# Designing a minibinder against glutamine-dependent NAD(+) synthetase

The target is an animal glutamine-dependent NAD(+) synthetase, the enzyme that completes NAD(+) synthesis; the sequence may cover just one domain.

Target sequence: MGRKVTLATCSLNQWALDFNGNLSRILKSIEIAKKEGAKYRLGPELEICGYGCADHFYESDTLLHCFQVLKSLLESPLTQDIICDVGMPIMHHNVRYNCRVIFLNKKILLIRPKMLLANHGNNREFRWFSPWSQPRSVSL

Starting 64-residue minibinder: GPDRPSFLFRVTPENFERVYEAAVDLGEILARRGERPTLTVEGDDPELARRVADAFERTYRALQ

The predicted pose of the binder on its target:
């Protein structure tokens, strides 16, 4: 007998650099997704720090706090038994990438750096991020 | 008997790009783990659903 599992997508009202508030909203969205029967929760881009950090993306404290939130997410019992897909900046070999981190049951399964950055209108991702230049088959 | 999980993705024009990328990455994760669950994609626009399902299958097969 097969079992169906559902993808939950969510929109969050994240605030730039409000790491404690952003963490709380992420955890709440995961709890709701689980109650609805989802087995994959897909969060908004850069949800851990907020999309609009601007030049604060250059600051090492921003990256450190994002990692601390990720650690809290990995350790939380609320994120067990559901694949979580969360957004955060990651520094790799001195290059900053706009990444999705996919984890399950305290283990990171895949880190996906964004290959096609937003580059028009109010979306100026190239100011703070580099596009991933390796093949998609290569991940962090 | 033991059950294989089936994933169900719901796609809309608003979430299409994000759901597409999630489907690709799920395909990669499952292929690398040697798992063979199925992905079903639903939505009011069958072309968007087809594109997401195809992306999953192409990614999974390319990594076998």
């Amino acid at each position: 007998m097969g079992r169906k599992v559902t993808l939950a997508t969510c929109s969050l009202n994240q605030w730039a650099l409000d790491f404690n508030g952003n963490l709380s909203r992420i955890l709440k969205s995961i709890e709701i997704a689980k109650k609805e029967g989802a087995k994959y929760r897909l969060g908004p881009e850069l949800e851990i720090c907020g999309y609009g950090c601007a030049d604060h993306f250059y600051e090492s404290d921003t990256l450190l706090h994002c990692f601390q939130v990720l650690k809290s997410l990995l350790e939380s019992p609320l994120t067990q038994d559901i694949i979580c897909d969360v957004g955060m900046p990651i520094m790799h070999h001195n290059v900053r990438y706009n990444c999705r981190v996919i984890f399950l049951n305290k283990k990171i399964l895949l880190i996906r750096p964004k290959m096609l950055l937003a580059n028009h209108g109010n979306n100026r991702e190239f100011r703070w991020f580099s596009p991933w230049s390796q093949p998609r088959s290569v991940s962090l | 008997g033991p059950d294989r999980p089936s994933f169900l993705f719901r796609v809309t024009p608003e979430n299409f790009e994000r759901v597409y990328e999630a489907a690709v990455d799920l395909g990669e994760i499952l292929a690398r783990r040697g798992e063979r669950p199925t992905l079903t994609v639903e939505g009011d626009d069958p072309e968007l659903a087809r594109r997401v399902a195809d992306a999953f299958e192409r990614t999974y097969r390319a990594l076998q």

The site spans target strands bearing L7, Y40, L42, I83, D85, R100, I102, L109, L110 and R112, plus loop residues such as R3, V5 and R136. All structures and outcomes here are computed predictions, not laboratory measurements.

Each trial alters the current lead, initially the starting design, and is compared with it. Substitutions always refer to the binder.

## Trial 1: A22K

What does lysine do in place of this alanine in the first helix?

Result: The design ranks far worse. Alanine packs against target Y40. Lysine keeps that contact, reaches target L42 and pairs with D85, but brings its positive charge near R100. Binder V19 and E21 lose their contacts, suggesting that the long, charged side chain unsettles the helix.

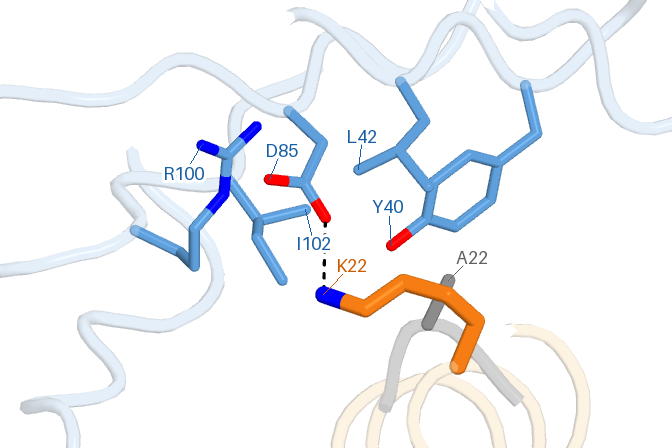
A22K near target Y40, D85 and R100, with the old side chain gray, the new one orange and target residues blue. Here and below, any dashes link polar atoms that lie close in one sampled model; a bond that most other predictions lack is treated as absent in the text.

## Trial 2: I29V

How does valine fare further along that helix?

Result: Predicted affinity decreases sharply. Isoleucine rests against target I102, L109 and L110, whereas valine, one carbon smaller, misses I102. It probably leaves this hydrophobic patch underfilled.

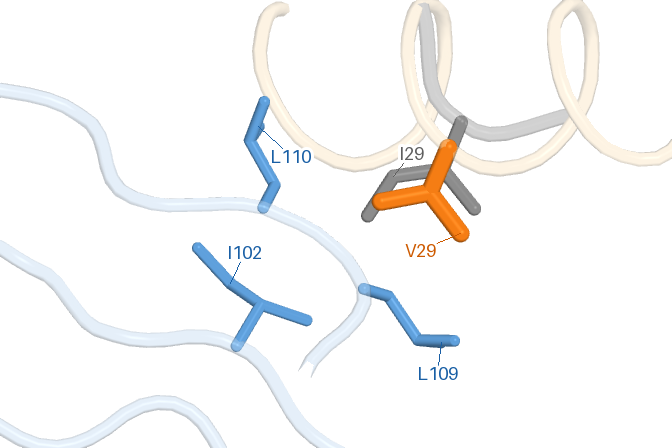
I29V beside target I102, L109 and L110.

## Trial 3: E28V

What if the neighboring glutamate becomes valine?

Result: The substitution is expected to hurt greatly. Glutamate lies against target L110 and forms a salt bridge with R112, which valine cannot do. The variant has no reliable placement, so that explanation remains an inference.

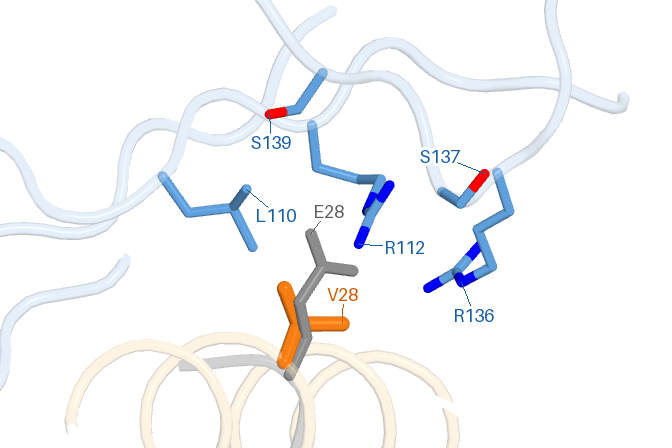
E28V laid onto the earlier pose, near target L110 and R112.

## Trial 4: L26E

How does glutamate compare with this helix leucine?

Result: It ranks far worse. Leucine packs against target Y40, while the variant's position on the target is uncertain. Burying a charge beside that aromatic ring is probably costly.

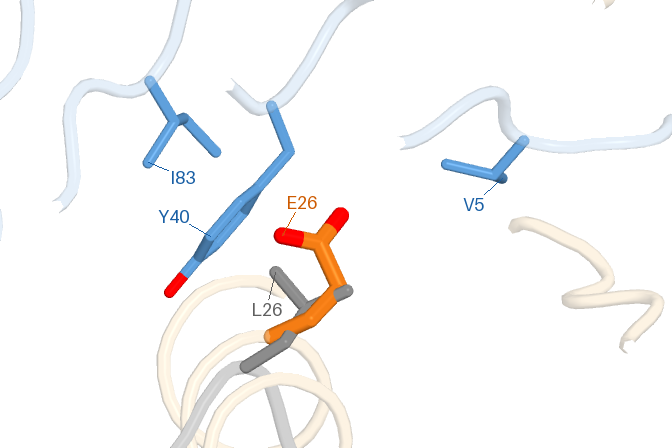
L26E with target V5, Y40 and I83.

## Trial 5: S6W

What happens with tryptophan in the first strand?

Result: The substitution is predicted to weaken binding. Serine has no consistent target contact, while tryptophan's backbone hydrogen-bonds to that of target R3 and V5. These added bonds do not explain the decline.

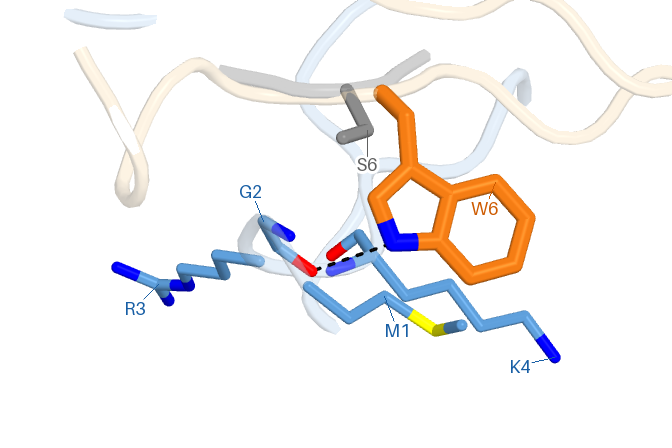
S6W beside target M1, G2, R3 and K4.

## Trial 6: R18E and D25T

What follows from changing both of these charged helix residues?

Result: Predicted affinity decreases greatly. Arginine packs on target L42 and hydrogen-bonds to the backbone of L42 and G43; glutamate only grazes L42. At binder position 25, threonine keeps contact with target I102, but aspartate's salt bridges to R100 and R112 give way to a hydrogen bond with R112. Either loss could be responsible.

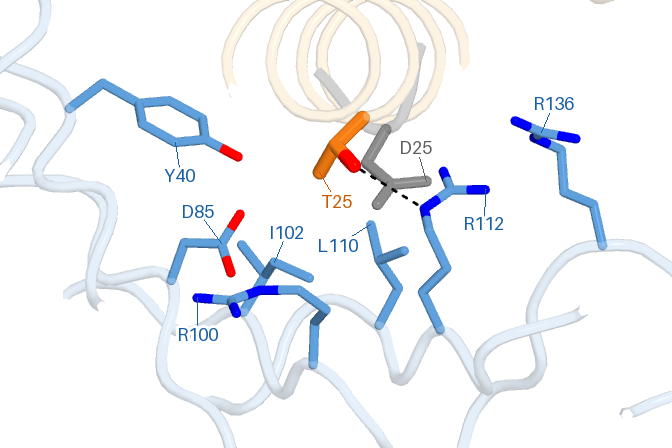
D25T among target R100, I102, L110 and R112.

## Trial 7: L8R, T40S and R58E

How do substitutions across both strands and the second helix combine?

Result: The design ranks better and becomes the current lead. Like leucine, R8 packs on target V5 and pairs with L7's backbone. It adds packing on target R3 and K4 and hydrogen bonds with T6, despite the like charge of R3. Binder positions 40 and 58 make no lasting contact before or after. Extended strand pairing may help, but no substitution is tested alone.

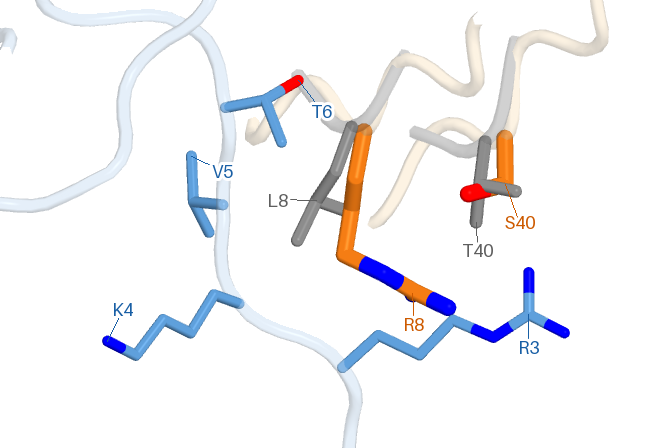
L8R and T40S, shown with target R3, K4, V5 and T6.

## Trial 8: R8L, L26V and E42M

What if leucine returns to position 8, alongside valine at 26 and methionine at 42?

Result: The combination is predicted to weaken binding substantially. The binder shifts, and position 8 trades its contacts along target R3 to L7 for backbone bonds with T9. Binder V26 still meets target Y40, M42 loses glutamate's faint contact with target R3, and F7 leaves target K39 and I83. The strand appears to slip, though the responsible substitution is unclear.

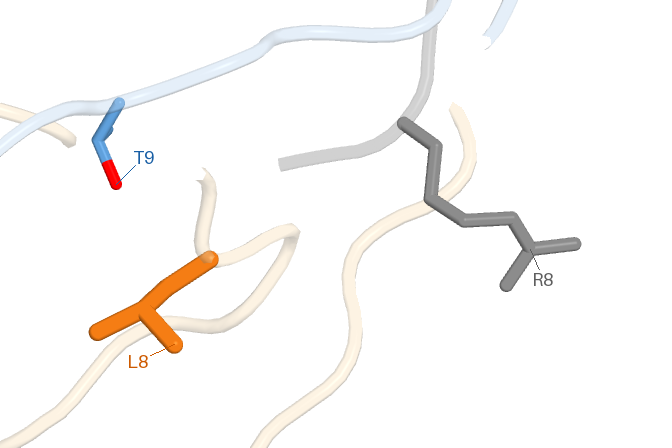
R8L near target T9, with the old binder laid onto the new pose.

## Trial 9: T38I

What does isoleucine do in the second strand?

Result: The design ranks worse. Neither side chain steadily touches the target. Binder D25 gains a salt bridge with target R136, while R8 loses packing on target R3 and V5, so the effect is presumably indirect.

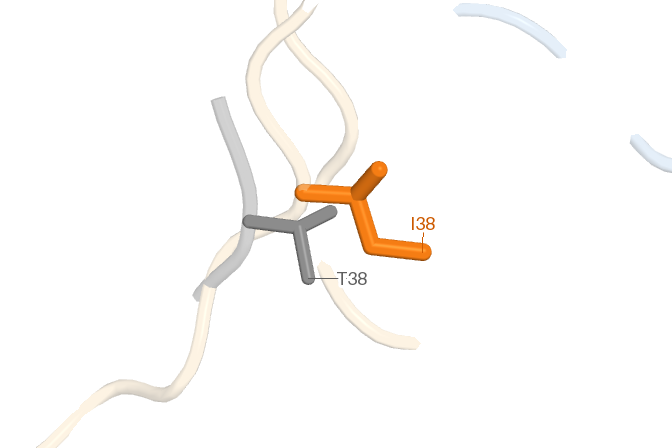
T38I, with no target residue close enough to draw.

## Trial 10: F9D, E42T and T59Y

How do aspartate and threonine in the strands fare with tyrosine in the second helix?

Result: Together they are expected to hurt considerably. Phenylalanine packs on target L7, but aspartate hydrogen-bonds to T9 and S11 in a shifted pose, and binder F7 leaves target K39 and I83. Binder T42 and Y59 make no consistent contact. Losing a hydrophobic anchor is a plausible cause, though not isolated here.

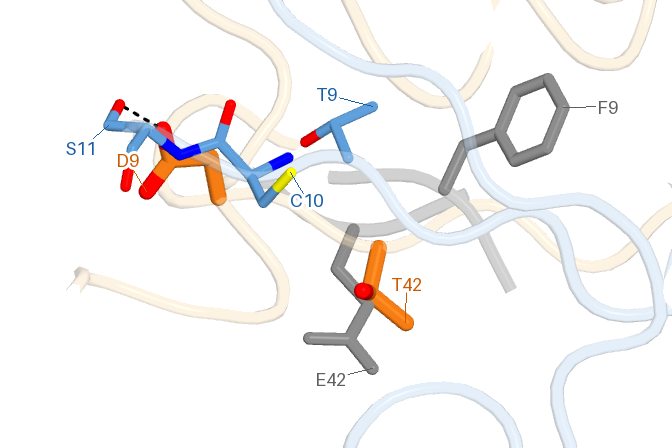
F9D and E42T with target T9, C10 and S11, the old binder laid onto the new pose.

## Trial 11: R18V

What happens when this helix arginine becomes valine?

Result: The design ranks far worse. Arginine hydrogen-bonds to the backbone of target G43, and the variant cannot be placed with confidence. Valine, like the earlier glutamate, lacks arginine's reach and hydrogen-bond donors, which may explain both outcomes.

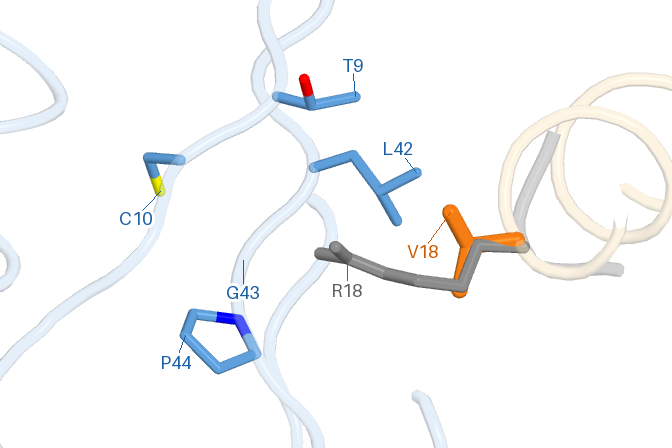
R18V near target L42, G43 and P44.

## Trial 12: S6G

How does glycine compare with serine in the first strand?

Result: Predicted affinity decreases steeply. Serine brushes target T6 and K39, glycine only R3. Binder F7 loses target K39, and R8 loses its V5 packing and backbone pairing with T6. Glycine may loosen the strand; given the tryptophan result, small but less flexible serine seems the better fit.

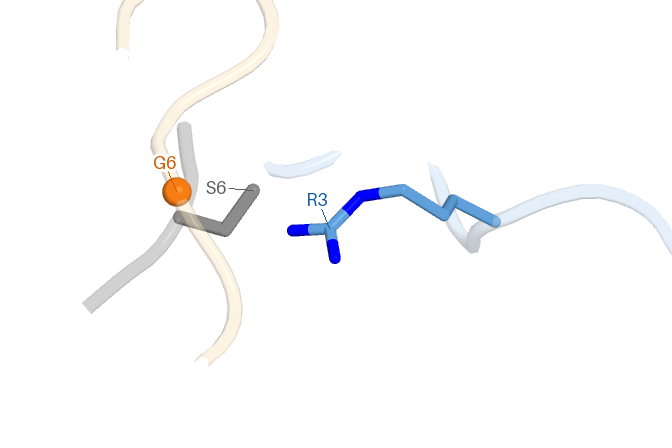
S6G beside target R3.

## Trial 13: E28F and R32Y

What do aromatic rings do late in the first helix?

Result: The pair ranks far worse, with no dependable pose. Binder E28 pairs with target R112, whereas R32 only skims the area around L109 and L110. Losing the salt bridge would fit the E28V outcome, but tyrosine may also contribute.

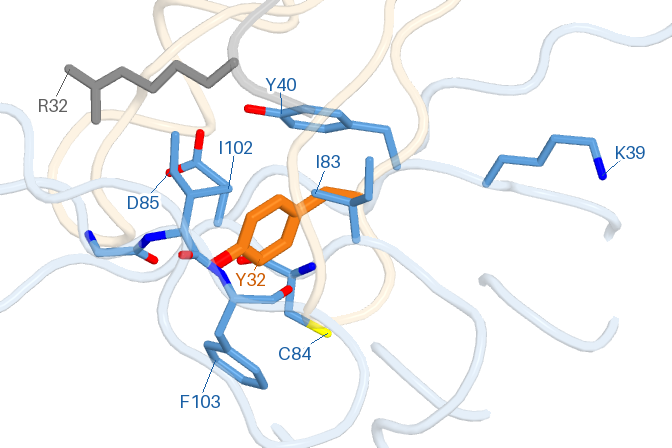
R32Y laid onto the earlier pose, near target Y40, I83 and I102.

## Trial 14: F9M, D25L and L26A

What comes of this set of nonpolar replacements?

Result: It is predicted to weaken binding greatly. Binder M9 keeps target L7 and A26 keeps Y40. Binder L25 packs on target Y40, I102 and L110 but forfeits aspartate's bridge to R112. The pose moves, and binder F7 leaves target K39 and I83. Extra packing apparently fails to compensate, though the individual effects are inseparable.

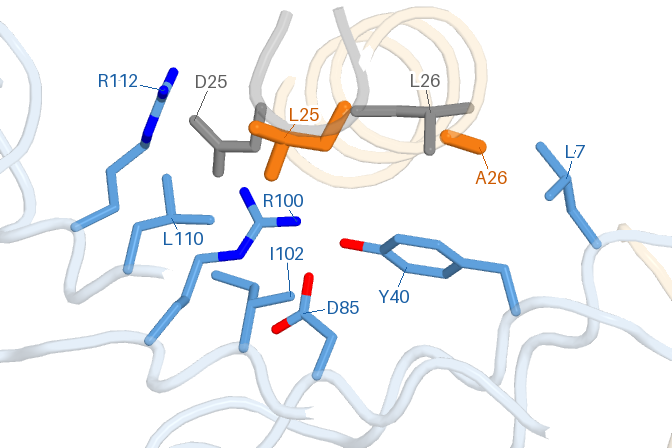
D25L and L26A with target Y40, I102, L110 and R112.

## Trial 15: V24A and T59S

What if a side chain in each helix gets smaller?

Result: Predicted affinity increases, and this becomes the current lead. Binder A24 grazes target R136, as valine does, and S59 now brushes it too. Binder D25 gains a salt bridge with target R136 and no longer sits close to the like-charged D85. The smaller residues may give R136 room, although that bridge also appears with T38I, which ranks worse.

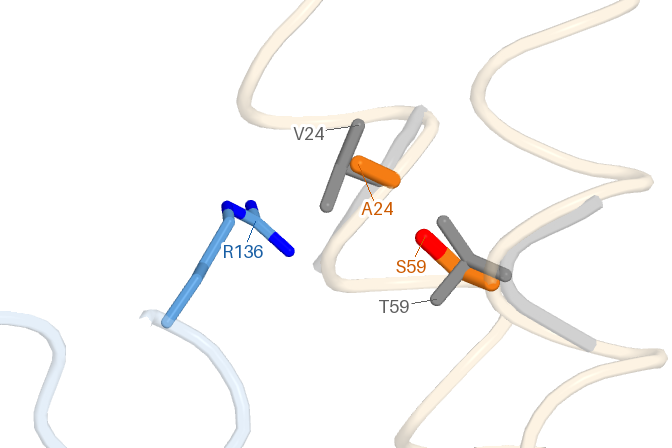
V24A and T59S with target R136.

## Trial 16: L39F

How does phenylalanine fare in the second strand?

Result: The substitution is expected to help and is carried forward in the current lead. Neither residue steadily contacts the target, so contacts do not explain the gain. The ring might improve the binder's internal packing.

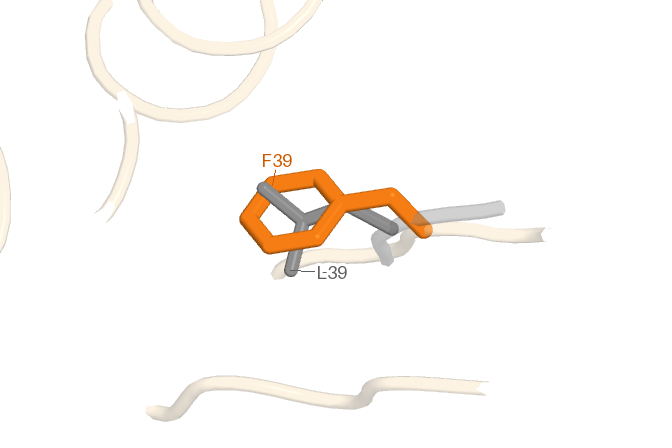
L39F, with no target residue near enough to show.

## Trial 17: F9L

How does leucine compare with this first-strand phenylalanine?

Result: The design ranks far worse. Phenylalanine packs on target L7 and Y40; leucine meets A8 instead as the binder shifts, and binder F7 leaves target K39 and I83. Aspartate and methionine here also accompany shifts, suggesting that the ring holds the strand in place.

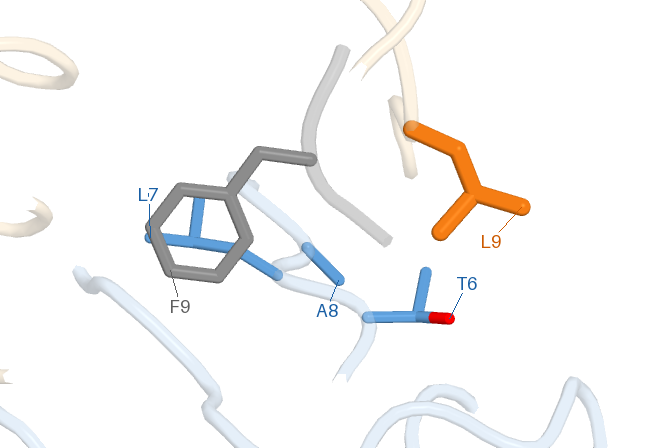
F9L near target T6, L7 and A8, with the old binder laid onto the new pose.

## The final design

The best design carries L8R, V24A, L39F, T40S, R58E and T59S. It ranks far better than the start, and its interface is predicted with confidence.

Final sequence: GPDRPSFRFRVTPENFERVYEAAADLGEILARRGERPTFSVEGDDPELARRVADAFEESYRALQ

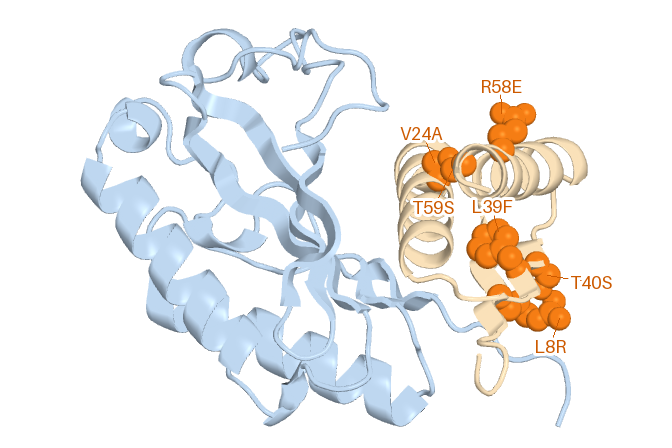
The final complex, with the target pale blue, the binder pale orange and side chains differing from the start as orange spheres.

## What this target wants

The predictions favor a binder strand paired along target V5 to L7. Its aromatic F9 rests on target L7 and Y40, and its F7, never varied, on K39 and I83. Serine is preferred at binder position 6, and arginine at 8 belongs to a favorable combination.

On the first helix, they favor small A22 and hydrophobic L26 against target Y40, with I29 filling the patch of target I102, L109 and L110. Binder R18 supplies a long donor for the backbone of target G43. Acidic binder residues meet the target's arginines: E28 pairs with R112, E21 with R136, and D25 with R100, R112 and R136, although E21 is never varied and D25 never alone.

Away from the main contacts, the predictions favor binder F39, T38 and the small pair A24 and S59. They disfavor lysine at 22 or glutamate at 26, removing the charges at 18, 25 or 28, shortening I29, replacing the ring of F9, and glycine or tryptophan at 6.